# Fitting a minibinder to a DUF4279 domain-containing protein

The site on this DUF4279 domain-containing protein from Verminephrobacter aporrectodeae poses a mixed chemical problem. Its strands display aromatic and aliphatic side chains among polar ones, while the neighbouring loops are rich in arginine and lysine. A binder has to cover greasy surface while accommodating charged groups that are costly to take out of water.

Target sequence: MLLPLWSTLTSQCGDTMTQQKKVPNHVYTVELRFLGEPSEISDRLNLKPSNSFSKKQNQKMKRPRRPYWGYSGRGEAGYLRKWESLGDGLKFLLEILRSRKSEIIAIGHQFDGHWWCVHFQSSFNGGPTLSPQLLAEVGSYEMPLCIDDYHVSEE

Starting minibinder, 81 residues: MKEELEALLKALEKHPEKVFEIADDAVDVMEEIVKKAKDPDTAEFIQEHIDHLGGDSGYSADARVDIVKFHINQVLEVLLQ

Folding the sequences together gives this model.
């Protein structure tokens, strides 16, 4: 267990960190989502969605899906499409959305509001670790947090 | 037919805005594969992917393309073996 410090530093500094990119074994997407007509939800929240799908658009599809309103913070400073930490992604959204918290709570039950999180992993195991403070704040919005897990091949 | 699924993957990469149309087309192809499948375990495996592609899994804007690709690739992988 006790390796010489210089031996460890030489191994770490010499080869791996400067020459290669490593694809993360765990990435997450995070989104606040409501099921309902997007124009109504946008008006209630005074917030433009990152993505939406109206009832009219759904009626044109071969297999209809529920209309929805989704917000991921695309276009905001600090936005990442895929997060290596689920907690960091949730904190990012909470920082933007806190000023609208009472409106989000007010419509959450009406429009089946939820935090939609997608987890892509190529590792053997693992998952997110969320602090008690983060869990308390997420929970204070009175909506479920949903995590959808996918095991992908990372050739 | 796996050639059709491969074409849908290519179409999805080129036109991610058509993800729901491509998912519906993938379901149609997978349903034909299930009808012709001789192995019931393979048919059941593909049917689970059909059910997910037809559900709400494509809602997240940041993940929907990756989710549809995942389902198509899972079925392609089974067809190669």
């Amino acid at each position: 267990m006790l390796l010489p410090l210089w031996s460890t530093l030489t191994s770490q500094c010499g080869d791996t960190m400067t020459q290669q990119k490593k694809v993360p074994n765990h990435v997450y997407t995070v989104e606040l989502r409501f099921l309902g007509e997007p124009s109504e939800i946008s008006d209630r929240l005074n917030l433009k969605p990152s993505n939406s799908f109206s009832k009219k658009q759904n009626q044109k599809m071969k297999r209809p899906r529920r209309p929805y309103w989704g917000y991921s913070g695309r276009g905001e400073a600090g936005y990442l499409r895929k997060w290596e930490s689920l907690g960091d992604g949730l904190k990012f959204l909470l920082e933007i959305l806190r000023s609208r918290k009472s409106e989000i709570i007010a419509i959450g039950h009406q429009f089946d509001g939820h935090w939609w999180c997608v987890h892509f992993q190529s590792s053997f195991n693992g998952g997110p670790t969320l602090s008690p403070q983060l869990l308390a704040e997420v929970g204070s919005y009175e909506m479920p947090l949903c995590i959808d897990d996918y095991h992908v091949s990372e050739e | 037919m796996k050639e059709e699924l491969e074409a849908l993957l290519k179409a999805l990469e080129k036109h991610p805005e058509k993800v729901f149309e491509i998912a519906d087309d993938a379901v149609d192809v997978m349903e034909e594969i299930v009808k012709k499948a001789k192995d019931p375990d393979t048919a059941e495996f593909i049917q689970e992917h059909i059910d997910h592609l037809g559900g709400d899994s494509g809602y997240s804007a940041d993940a929907r393309v990756d989710i549809v690709k995942f389902h198509i690739n899972q079925v392609l992988e089974v067809l190669l073996q």

All structures and binding changes described here were computed by a predictive model, not measured. Each round tested a replacement in the parent sequence, meaning the best design up to that point.

## Round 1: E21R

Binder Glu21, on helix 2, only grazed target Met61. Reversing its charge with arginine made no appreciable difference to predicted binding. Arg21 found no lasting partner, and binder Asp24 lost its salt bridge to target Arg63. Position 21 was probably too peripheral for its charge to matter much, and the parent sequence stayed.

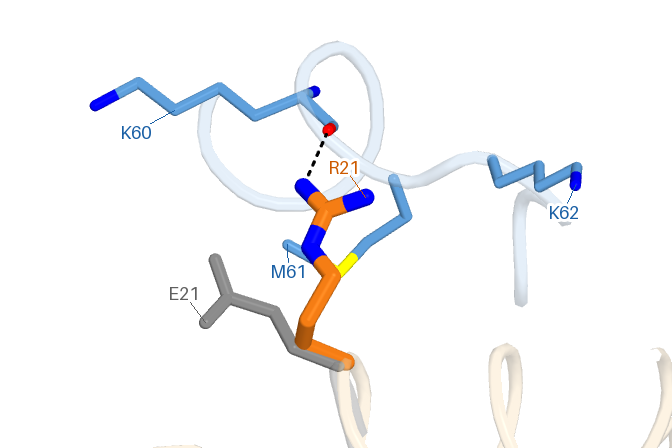
E21R near target Lys60, Met61 and Lys62, with the old side chain gray, the new one orange and target residues blue. Dashes in these pictures mark polar contacts in a single prediction; only those that persist from model to model count as bonds in the text.

## Round 2: F20E

Binder Phe20, also on helix 2, rested against target Phe53 and Arg65. The glutamate variant scored level with the parent sequence and was not kept. Glu20 left Phe53 but lay against target Met61 and Arg65, making a salt bridge and a backbone hydrogen bond to the latter. The new polar contacts may have offset the lost aromatic packing.

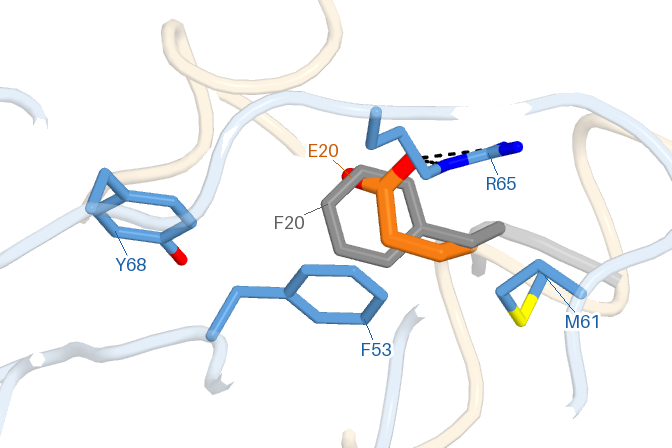
F20E with target Phe53, Met61, Arg65 and Tyr68.

## Round 3: V27R

Binder Val27 lay against target Arg63 from helix 2. Arginine here was expected neither to help nor to hurt, so valine remained. Arg27 still packed against Arg63, although this brought two positive charges together. Long, flexible side chains can touch along their stems while their tips turn toward water, which might explain the tolerance.

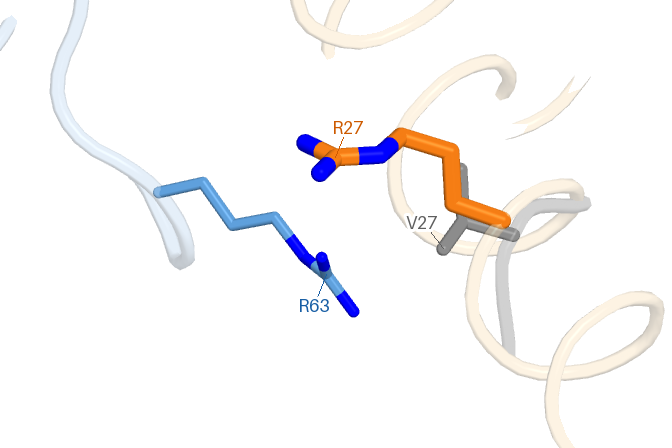
V27R beside target Arg63.

## Round 4: D24T

From helix 2, binder Asp24 touched target Lys62 and Arg63, exchanged hydrogen bonds with Arg63, and formed salt bridges to both Arg63 and Arg65. Threonine scored below the parent sequence and was dropped. Thr24 retained only packing against Arg63. A neutral side chain probably could not replace a carboxylate among these basic residues.

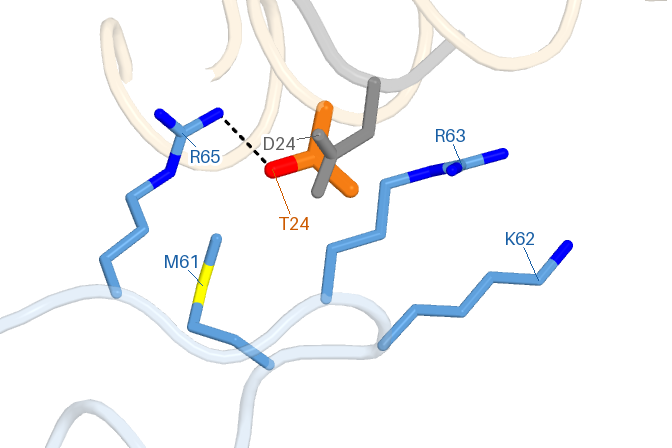
D24T with target Met61, Lys62, Arg63 and Arg65.

## Round 5: E31L

Further along helix 2, binder Glu31 made a salt bridge with target Arg63. Predicted binding held steady with leucine, which was not adopted. Leu31 hardly reached Arg63, while new contacts appeared elsewhere, including a salt bridge from binder Asp25 to target Lys62. The original ion pair may have been dispensable because other binder acids also served Arg63.

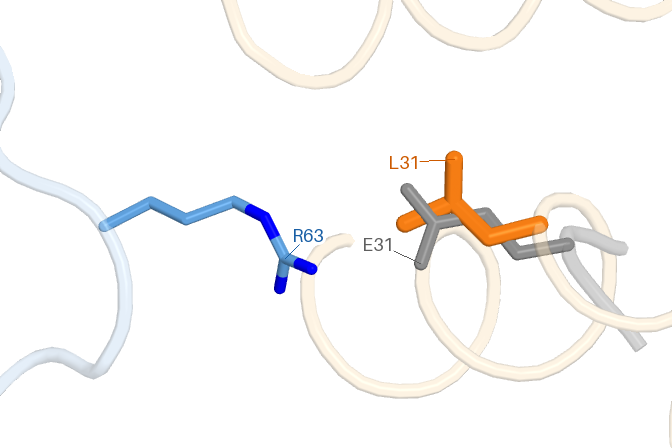
E31L beside target Arg63.

## Round 6: L53M

Binder Leu53, on helix 3, hydrogen-bonded to target Arg65 through its backbone. Methionine scored about the same, leaving the parent sequence in place. Met53 only brushed Arg65 and the hydrogen bond disappeared, suggesting that this bond contributed little.

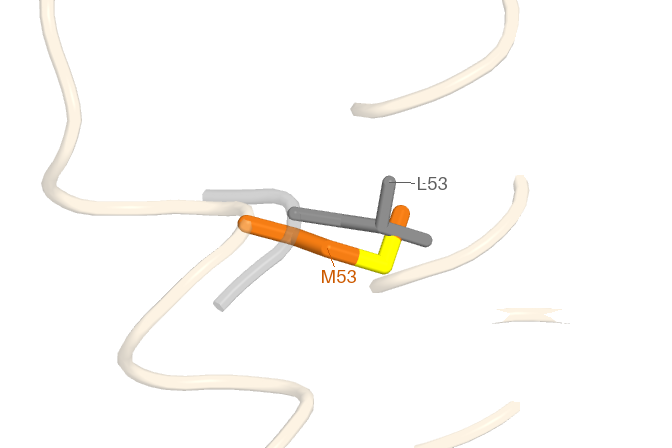
L53M, with no target residue close enough to be drawn.

## Round 7: Y59F

Binder Tyr59, in the loop before helix 4, made glancing contact with target Arg33 and Tyr68. Removing its hydroxyl left the prediction essentially unchanged, and tyrosine stayed. Phe59 skimmed the same residues, so the hydroxyl apparently did little for the interface in this setting.

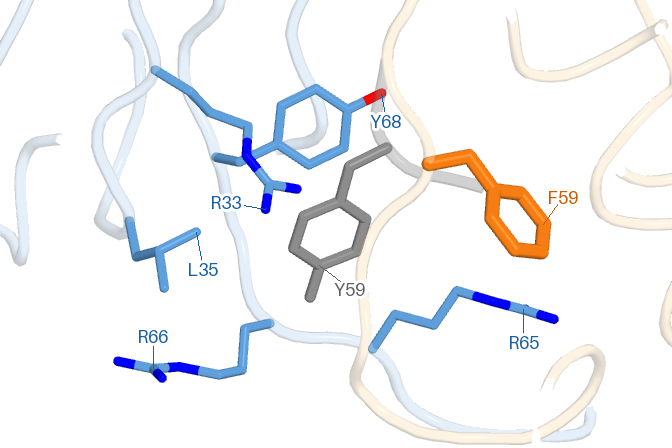
Y59F with target Arg33, Leu35, Arg65, Arg66 and Tyr68.

## Round 8: D66P

Binder Asp66, near the start of helix 4, formed salt bridges to target Arg81 and Lys82 and packed against target Phe120. The proline variant scored on a par with the parent sequence and was set aside. Pro66 kept only the Phe120 contact, and binder Asp62 lost hydrogen bonds to target Ser72 and Arg81. The contacts do not explain why these losses were tolerated.

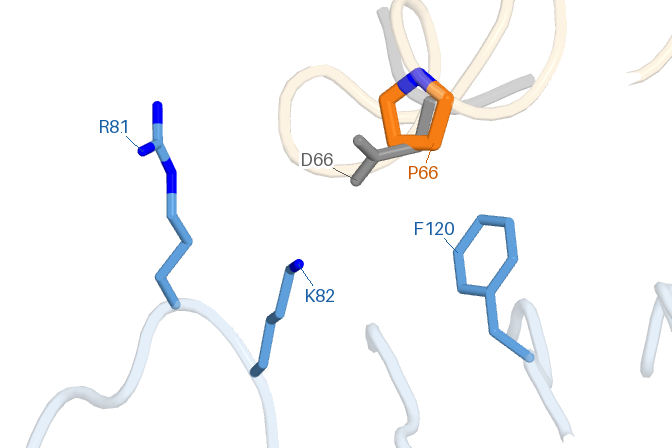
D66P with target Arg81, Lys82 and Phe120.

## Round 9: V65E

Binder Val65, on helix 4, had no persistent contact with the target. Glutamate was expected to help binding, and V65E entered the parent sequence. Glu65 formed a salt bridge with target Arg81, which binder Asp66 gave up, and binder Asp25 paired with target Lys62. The longer, acidic side chain probably put an idle position to use, allowing target Arg81 and Lys82 each to have its own partner.

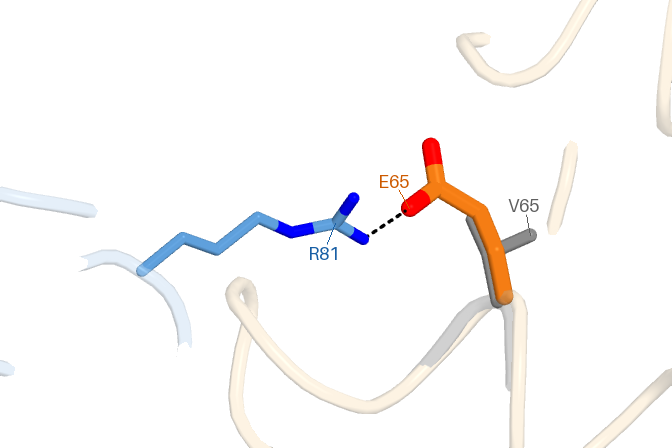
V65E beside target Arg81.

## Round 10: D24Q

Binder Asp24 still sat against the target's basic loop, with salt bridges to Arg63 and Arg65. With glutamine, the design scored below the new parent sequence, so aspartate stayed. Gln24 packed against target Met61, Lys62 and Arg63 and hydrogen-bonded to the backbone of the latter two, but made no salt bridge. Together with threonine, this suggested that the position needed negative charge, for which hydrogen bonds were a poor substitute.

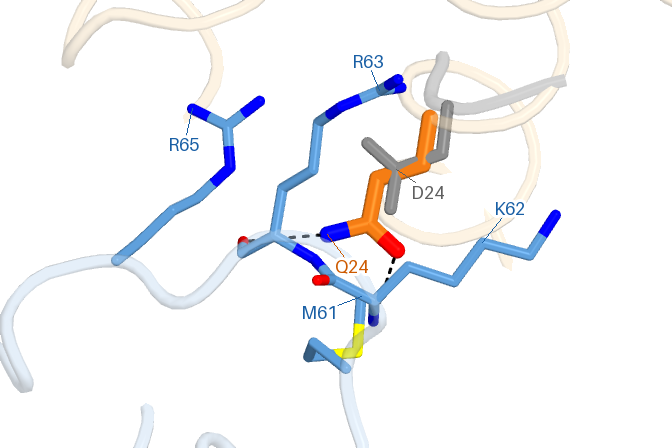
D24Q with target Met61, Lys62, Arg63 and Arg65.

## Round 11: S60P

Binder Ser60, in the loop just before helix 4, hydrogen-bonded to target Glu31. Proline scored above the parent sequence and was carried forward alongside V65E. Pro60 packed against target Glu31, Trp116 and Val118. Around it, the backbones of binder Ser57 and Tyr59 took over from Gly58 in bonding to target Arg33, and the backbone of binder Ala61 bonded to target Glu31. The nonpolar ring likely suited this hydrophobic patch, and its rigidity may have helped position the loop.

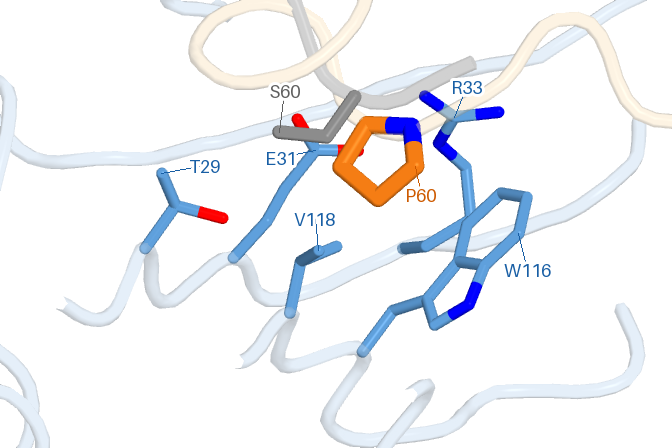
S60P with target Thr29, Glu31, Arg33, Trp116 and Val118.

## Round 12: E21H

Binder Glu21 had only a marginal contact with target Met61. Histidine produced no clear shift in predicted binding and was not retained. His21 settled against Met61, but binder Asp24 lost a hydrogen bond to the target's Arg63 backbone, and binder Asp25 lost its salt bridge to target Lys62. As with arginine, the result was consistent with a permissive edge position.

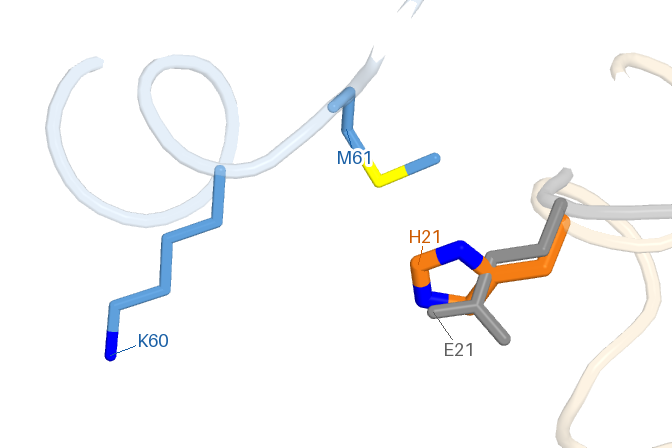
E21H near target Lys60 and Met61.

## Round 13: H71Y

Binder His71, on helix 4, was just within reach of target Tyr150. Tyrosine scored much like the parent sequence, which stood unchanged. The larger ring did pack against Tyr150, but this extra contact may have been too peripheral to count for much.

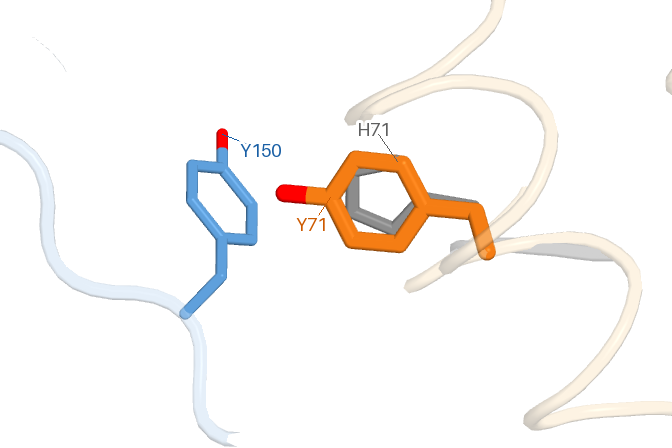
H71Y beside target Tyr150.

## Round 14: Y59F

Binder Tyr59 now lay next to Pro60, with its backbone hydrogen-bonded to target Arg33. In this setting phenylalanine was expected to help, and it joined S60P and V65E in the parent sequence. Phe59 kept the same backbone bond, so the contacts offer no direct explanation. Perhaps the rearranged loop favored a less polar ring. The contrast with round 7 showed that a replacement's predicted effect could depend on the surrounding sequence.

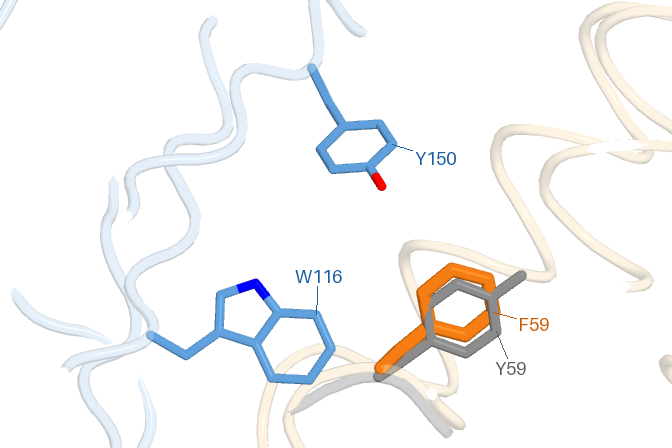
Y59F with target Trp116 and Tyr150.

## Round 15: F20Q

Binder Phe20 continued to pack against target Phe53 and Arg65. Glutamine was expected to hurt binding and was rejected. Gln20 touched target Met61 and Arg65 but not Phe53. Like glutamate in an earlier parent sequence, it gave up the aromatic contact, but it lacked the charge that may have compensated there.

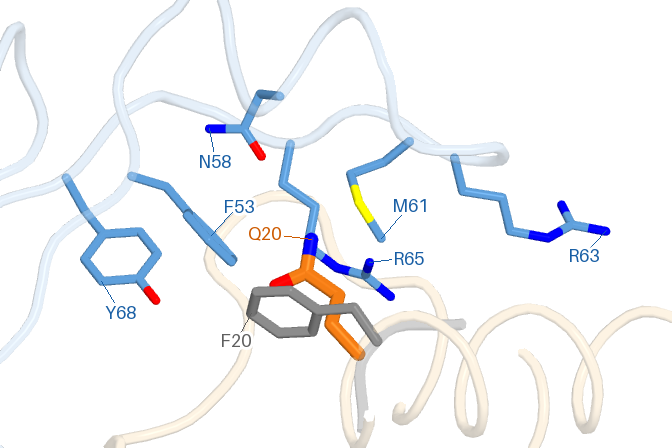
F20Q with target Phe53, Met61, Arg63, Arg65 and Tyr68.

## Round 16: F70Y

Binder Phe70, on helix 4, leaned against target Tyr150. Adding a hydroxyl was neutral in the prediction, so phenylalanine remained. Tyr70 packed against the same residue, suggesting that the shared ring supplied the contact and the hydroxyl added little.

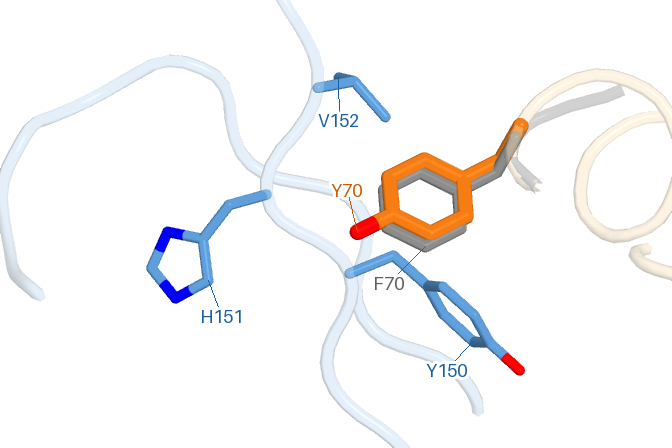
F70Y with target Tyr150, His151 and Val152.

## Round 17: D62Y

At the start of helix 4, binder Asp62 packed against target Thr29 and Arg81. It hydrogen-bonded to target Ser72 and Tyr79 and, through its backbone, to Arg81. Tyrosine scored far below the parent sequence and was discarded. Tyr62 merely rested against Ser72, with all those hydrogen bonds gone, and the binder's neighbouring loop lost contacts with target Trp116 and Arg33. A bulky, uncharged ring probably could not fit a polar niche suited to a small carboxylate.

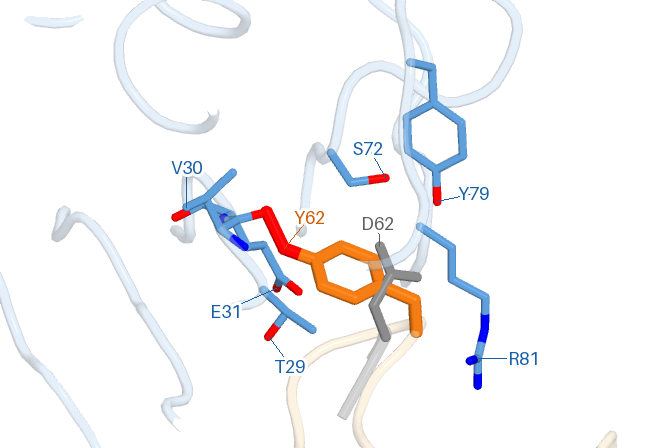
D62Y with target Thr29, Glu31, Ser72, Tyr79 and Arg81.

## Round 18: F20P

Proline was next tried in place of binder Phe20, the partner of target Phe53 and Arg65. Predicted binding fell, and the parent sequence was kept. Pro20 scarcely reached target Met61 and Arg65, while binder Arg64 lost hydrogen bonds to target Asn51 and Tyr68. Lost packing was a likely cause, although proline may also have disturbed the helix.

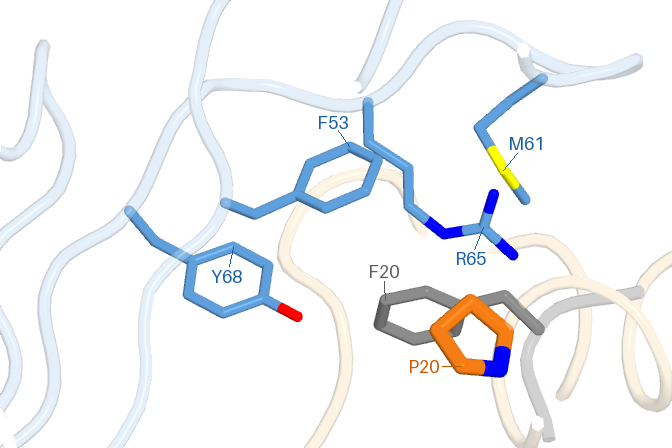
F20P with target Phe53, Met61, Arg65 and Tyr68.

## Round 19: F20A

Alanine reduced binder Phe20 to a methyl side chain, removing the ring that lay against target Phe53 and Arg65. This variant scored below the parent sequence and was not kept. Ala20 made only a faint contact with target Met61. Because alanine suits helices well, the result pointed to missing contacts as the common problem for alanine, proline and glutamine.

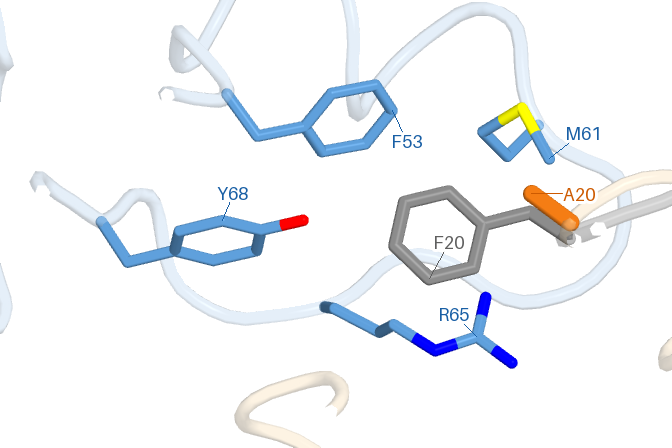
F20A with target Phe53, Met61, Arg65 and Tyr68.

## The resulting design

The best design carried Y59F/S60P/V65E. It scored far above the starting sequence, and its interface was predicted with confidence.

Final sequence: MKEELEALLKALEKHPEKVFEIADDAVDVMEEIVKKAKDPDTAEFIQEHIDHLGGDSGFPADAREDIVKFHINQVLEVLLQ

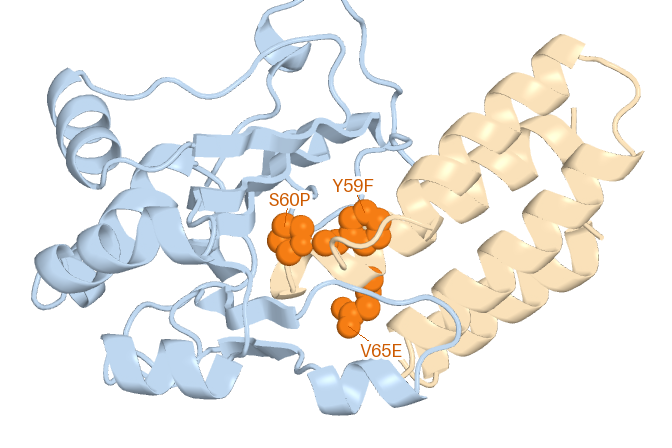
The final complex, with the target pale blue, the binder pale orange and the side chains changed by Y59F/S60P/V65E as orange spheres.

## What this target wants from a binder

The predictions favored acids facing the target's basic loops. Binder Asp24 engaged target Arg63 and Arg65, with binder Asp25, Asp28 and Glu31 nearby pairing with target Lys62 or Arg63. On helix 4, binder Glu65 paired with target Arg81, and the compact Asp62 bonded to target Ser72 and Tyr79.

Over the strands, the models favored nonpolar side chains: binder Phe20 against target Phe53, and binder Pro60 against target Trp116 and Val118. Phenylalanine was preferred at binder position 59 only once Pro60 and Glu65 were present. Binder Ala63 and Ile67 covered target Val118 and Phe120, though neither was varied, and either aromatic ring tried at binder position 70 served against target Tyr150.

The changes to avoid, by these predictions, were a bulky ring at binder position 62, a neutral residue at 24, and loss of the ring at 20 without a compensating interaction such as glutamate's salt bridge. Binder positions 21, 27, 31, 53, 66 and 71 tolerated the replacements tried but offered no predicted gain.